Researcher: How does a nanobody grip a helical surface made mostly of greasy side chains, with charged ones scattered among them? The target is a TetR family transcriptional regulator from Actinomycetes, possibly just one domain.

Target: MLRHTLTAAARTRSGLRPHARALRESMSAVVHRVLTEARAAGGLAAGLDIDLETARLYALLDGLSLRAVAGEPDSPRAVLRHHLDTLP

Starting nanobody: QVQLVESGGGLVQPGGSLRLSCAASGSISSIILMGWYRQAPGEQRESVASMFAFDALFYADSVKGRFTISRDNAKNTVALQMNSLKPEDTAVYYCHADILGGYPVPEYWGQGTQVTVSS

Modeller: It has to cover the nonpolar surface while leaving the charges paired or in water. All structures and outcomes here are computed, with no measured affinities behind them. Numbering runs sequentially along each chain, without an antibody scheme.

At the start, the binder's CDR1 and CDR3 lie along the target helix bearing S26 and V30, while CDR2 reaches target L61, L80 and L84. Binder D55 and D98 form salt bridges with target R77 and R33, respectively.

Researcher: What does F52Y do in CDR2?

Modeller: It is predicted to bind about as well as the start, which remains the running best. Either ring contacts target M27 and L61. The pose changes, but the added hydroxyl brings no evident benefit.

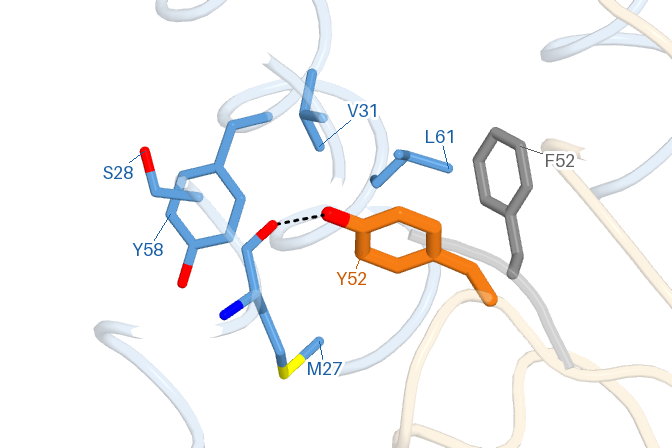
F52Y near target M27 and L61, with the old binder laid onto the new pose, the old side chain gray, the new one orange and target residues blue. The close-ups each come from a single predicted structure, whose polar contacts are dashed; a bond that most other predictions lack is treated as absent in the text.

Researcher: And D55G+F58Y?

Modeller: This candidate is expected to be a weaker binder, and it has no reliable pose. Glycine cannot keep the salt bridge to target R77, and tyrosine adds a hydroxyl to a ring resting on target V34 and L84. Either could be costly.

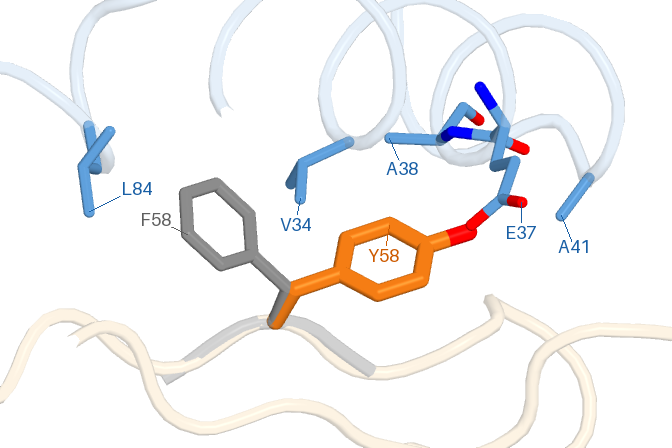
F58Y overlaid on the earlier pose, near target V34, A38 and L84.

Researcher: How about F54L+G101Y?

Modeller: The pair is predicted to destabilize the complex. Binder F54 lies against target L64, P76 and L80, while binder G101 grazes target S26. Losing the ring or adding bulk to the loop might hurt, but the new placement is too uncertain to tell.

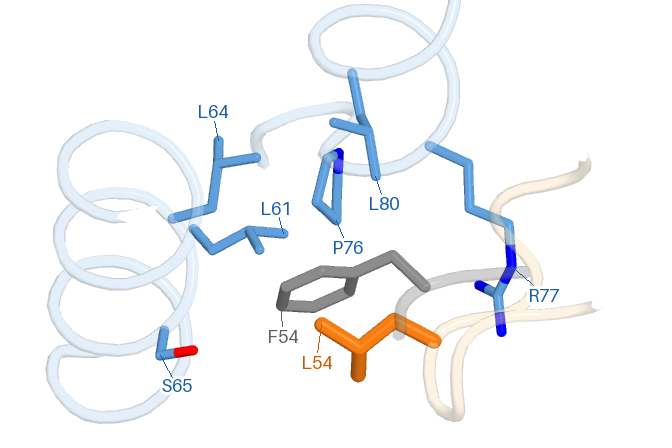
F54L overlaid on the earlier pose, near target L64, P76 and L80.

Researcher: What about F54P+Y103M?

Modeller: It is predicted to bind worse, without a dependable pose. Proline removes the aromatic ring at binder 54 and constrains the backbone, while methionine replaces the ring touching target A29. Their effects cannot be separated.

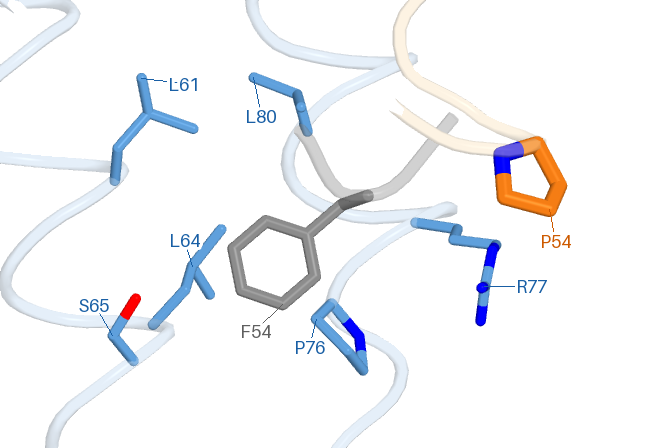
F54P overlaid on the earlier pose, beside target L64, P76 and L80.

Researcher: And F54Y+A56L?

Modeller: These edits are predicted to stabilize the complex, and both enter the running best. Binder Y54 keeps target P76 and L80, trading L64 for L61 and R77. Binder L56 extends alanine's contact with target L80 to L84. Fuller coverage of these leucines plausibly helps, though neither edit earns the credit alone.

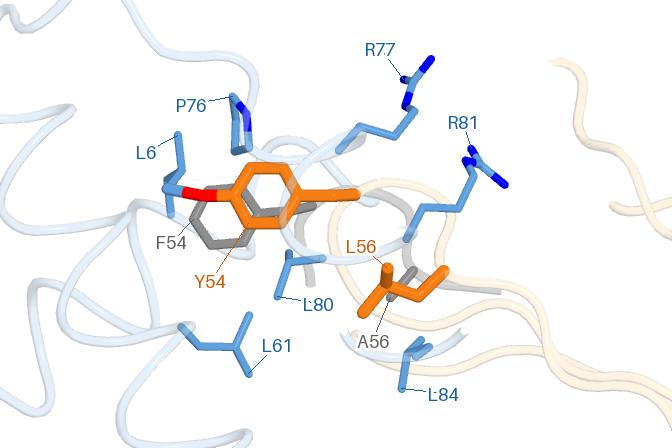
F54Y+A56L among target L61, P76, R77, L80 and L84.

Researcher: What happens with I31K+L100I?

Modeller: Expect a much weaker binder, with no trustworthy pose. Binder I31 only brushes target M1, whereas binder L100 rests against target S26 and M27. The new charge or isoleucine's branching next to the backbone could be responsible.

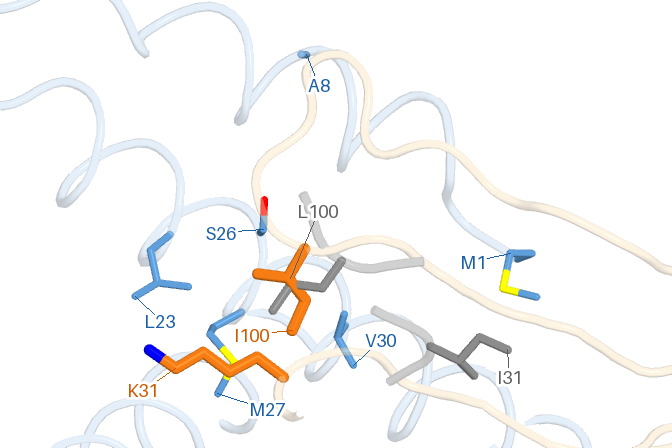
I31K+L100I with target M1, L23, S26 and M27.

Researcher: What does F52L do?

Modeller: It is predicted to bind far better and becomes the running best. Phenylalanine presses against target M27, V30, V31, V34 and L61, while leucine touches that region only lightly. Elsewhere, binder L56 reaches target L57, and binder Y37 and K64 gain hydrogen bonds to target R33 and the G43 backbone, respectively. Binder E107 loses a salt bridge to target R33. My inference is that the smaller side chain lets its neighbours settle more closely.

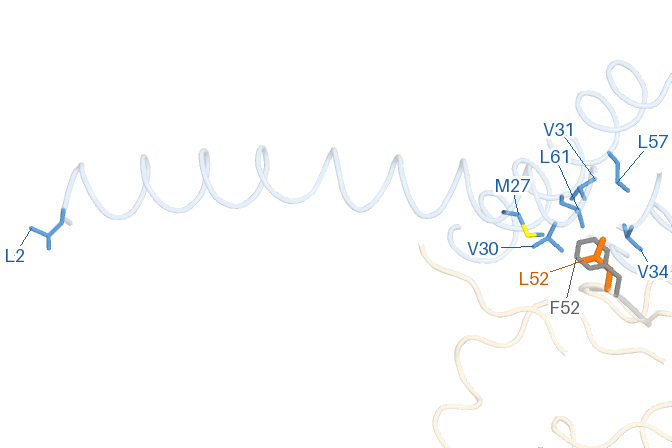
F52L facing target M27, V30, V31, L57 and L61.

Researcher: And Y59K+L100I?

Modeller: That is predicted to destabilize the complex greatly. Binder Y59 skims target G43, and lysine finds no lasting partner. Binder I100 keeps target L23 but exchanges S26 and M27 for A22, while binder L33 loses target V34. Both candidates with I100 fare badly, which casts suspicion on it without isolating it.

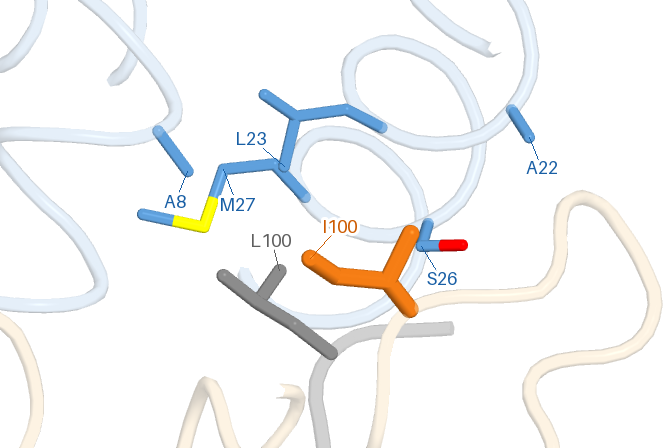
L100I beside target A22, L23, S26 and M27.

Researcher: How does A53P fare?

Modeller: It is expected to be a weaker binder. Alanine scarcely reaches target L80, while proline meets target M27. However, binder L33 loses target V34 and binder F58 loses target A38. Proline's rigid backbone may shift CDR2 at its neighbours' expense.

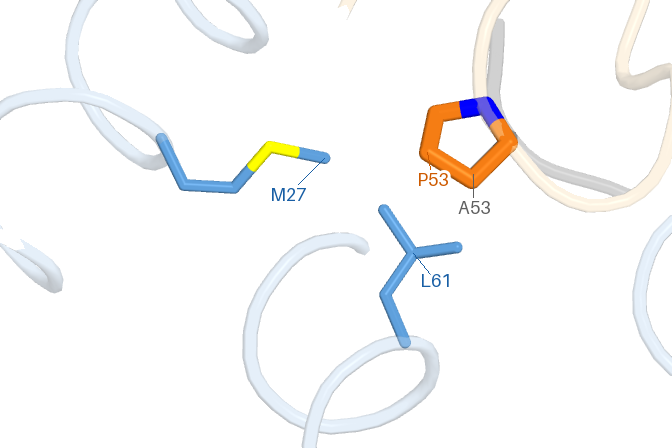
A53P near target M27 and L61.

Researcher: What about Y54D+G101W?

Modeller: Predicted binding is far worse, and no pose is convincing. In the running best, binder Y54 sits among target L61, P76 and L80 and hydrogen-bonds to S65, while the binder's G101 backbone bonds to target S26. Aspartate would put charge in a greasy hollow, and tryptophan could crowd the helix.

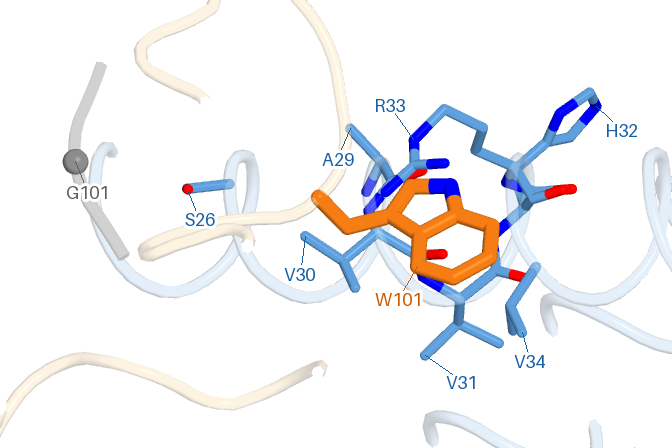
G101W overlaid on the earlier pose, near target S26, A29 and V30.

Researcher: And L33M+L56F?

Modeller: The pair is predicted to destabilize the complex severely. Binder M33 keeps target V34 but loses V30. Binder F56 adds target L61 to leucine's partners, L57, L80 and L84, yet binder L100 leaves target S26 and M27. Extra contact in one place may disturb the fit in another.

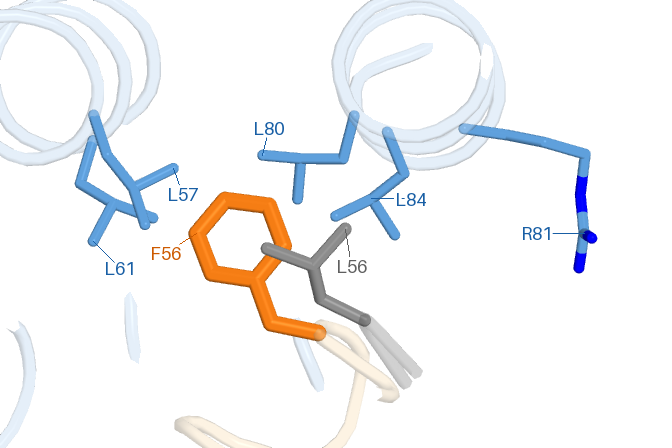
L56F among target L57, L61, L80 and L84.

Researcher: What comes of Y54F+D55G?

Modeller: It is expected to be a far weaker binder. Binder F54 remains well surrounded and gains a backbone hydrogen bond to target R77, but lacks the hydroxyl that bonds to target S65. Binder G55 gives up the R77 salt bridge. Those polar pairings probably matter, though their shares are unknown.

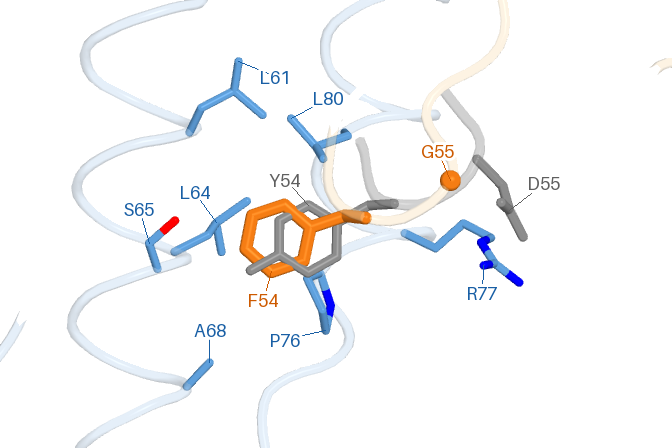
Y54F+D55G with target L61, S65, P76, R77 and L80.

Researcher: And L33M+F58Y?

Modeller: This candidate is predicted to bind much worse, with its placement unresolved. Binder L33 covers target V30 and V34, and binder F58 covers target V34, L35, A38 and L84. A flexible methionine or a buried hydroxyl could spoil this nonpolar patch.

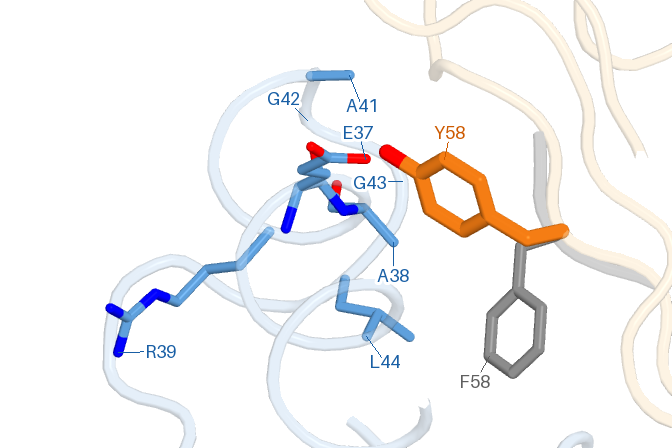
F58Y overlaid on the earlier pose, near target E37, A38 and A41.

Researcher: What does L100F do?

Modeller: Predicted binding is essentially unchanged, so the running best keeps leucine. The ring retains target L23 but loses S26 and M27. Binder Y103 moves from target A29 to A22 and L23, and binder E107 regains its salt bridge to target R33, perhaps compensating.

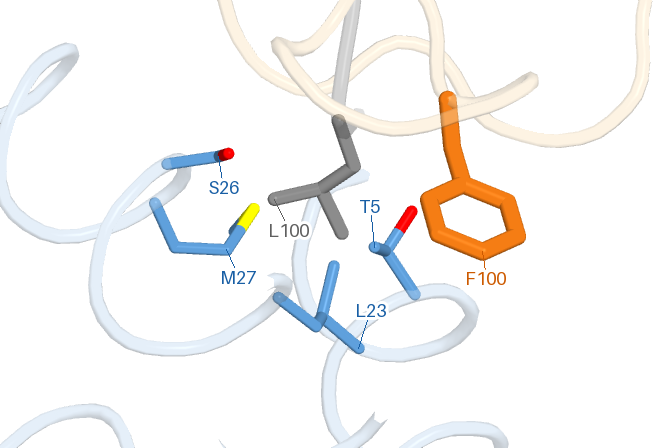
L100F next to target L23, S26 and M27.

Researcher: How about L56Y+L100H?

Modeller: Together they are predicted to destabilize the complex sharply. Binder Y56 leaves target L57 and L80 for R81 and D85, hydrogen-bonding to D85. Binder H100 loses target M27 and hydrogen-bonds to S26. These exposed bonds compete with water and may not repay the lost nonpolar contact.

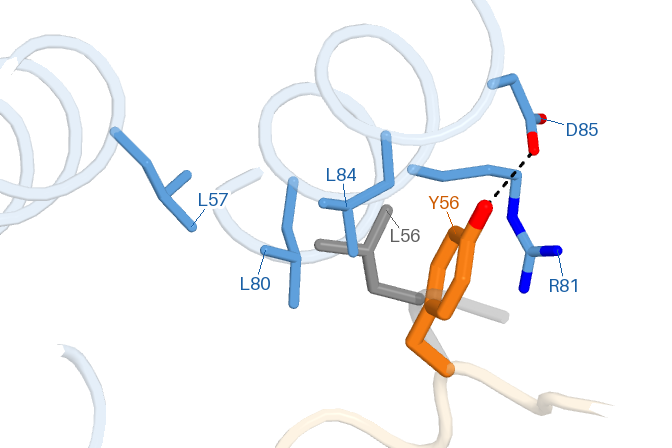
L56Y with target L57, L80, R81, L84 and D85.

Researcher: And L52F+E107Q?

Modeller: That is expected to make a weaker binder. The restored ring presses on target M27, V30, V31 and L61, while binder Y54 loses target L61, P76 and L80. Binder Q107 just brushes target R33, where glutamate has no steady partner. Given F52L's result, crowding by the ring is the likelier cause.

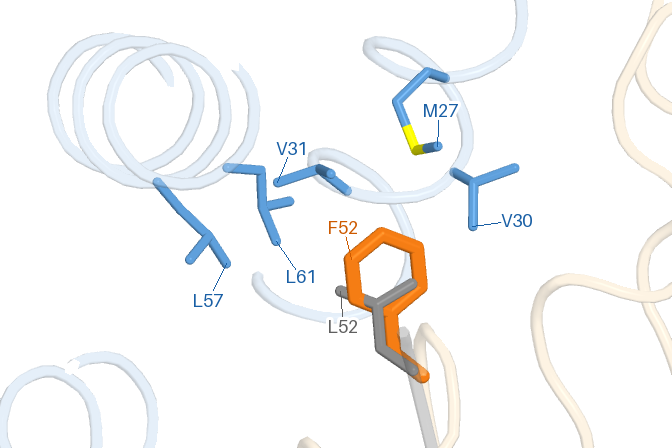
L52F facing target M27, V30, V31 and L61.

Researcher: What about L57A+E107Q?

Modeller: It is predicted to bind better, and both edits join the running best. Binder 57 only grazes target L84 before and after, and binder Q107 lightly touches target R33. Binder Y103 gains target A22 and L23, while binder L100 loses target S26 and M27 and binder Y37 loses its bond to R33. These contacts do not clearly explain the gain.

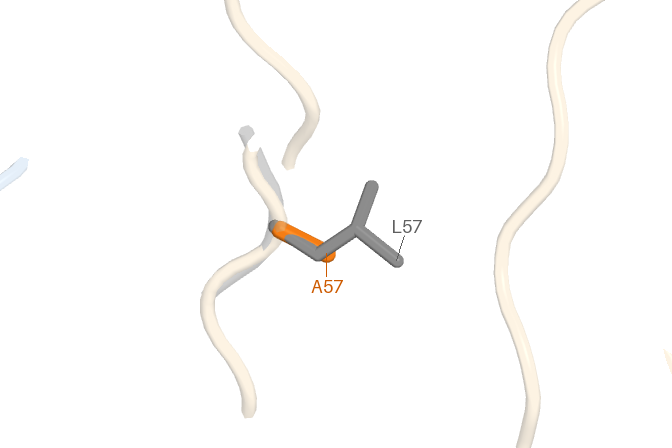
L57A, with no target residue close enough to be drawn.

Researcher: And A53L?

Modeller: It is predicted to bind about equally well, so alanine stays. Leucine adds faint contact with target M27 and L61 to that with L80, apparently too little to matter.

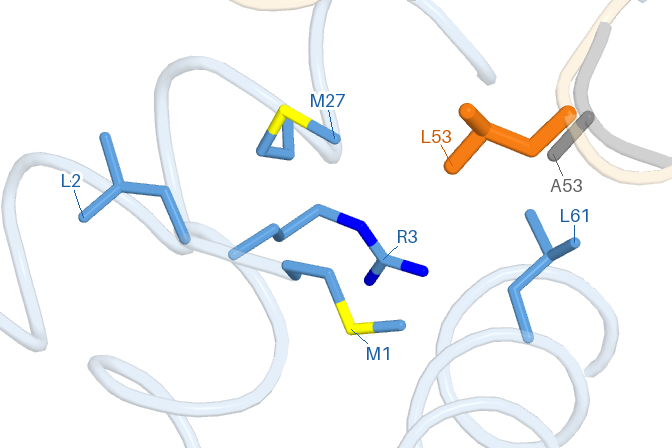
A53L near target M27 and L61.

Researcher: Which design is best overall?

Modeller: The one carrying F52L+F54Y+A56L+L57A+E107Q. It is predicted to bind far better than the start, with a confidently modelled interface.

Final nanobody: QVQLVESGGGLVQPGGSLRLSCAASGSISSIILMGWYRQAPGEQRESVASMLAYDLAFYADSVKGRFTISRDNAKNTVALQMNSLKPEDTAVYYCHADILGGYPVPQYWGQGTQVTVSS

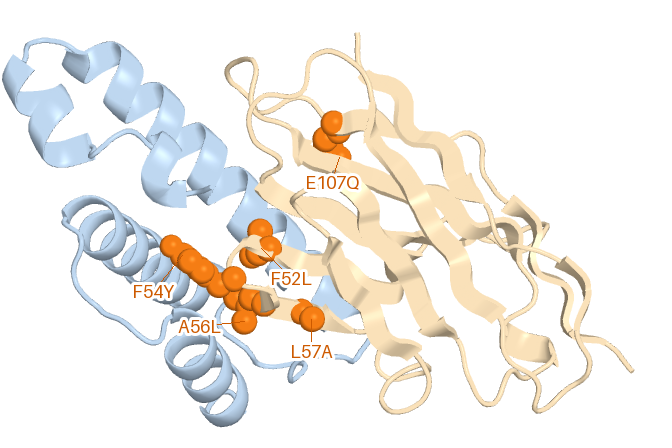
The whole final complex, with the target pale blue, the binder pale orange and side chains that differ from the start as orange spheres.

Researcher: What does this target want from a binder?

Modeller: The predictions favor a closely fitted nonpolar core. Binder I32, L33 and V105 cover the helix around target V30, L56 and F58 span the patch around target L84, and Y103 meets target A22 and L23. The clearest single lesson is leucine rather than an aromatic ring at binder 52.

Around that core, they favor tyrosine at binder 54 to reach target S65, and aspartates at 55 and 98 to pair with target R77 and R33. The framework adds hydrogen bonds, from binder Y37 to target E37 and from binder K64 to the target's G43 backbone. Binder 100 accepts leucine or phenylalanine.

They disfavor proline at binder 53. On the weaker evidence of paired edits, they also disfavor methionine at 33, losing the ring at 54 or the acid at 55, aromatics at 56, tyrosine at 58, isoleucine or histidine at 100, and bulk at 101. An added contact seems worthwhile only when the rest of the interface can still fit around it.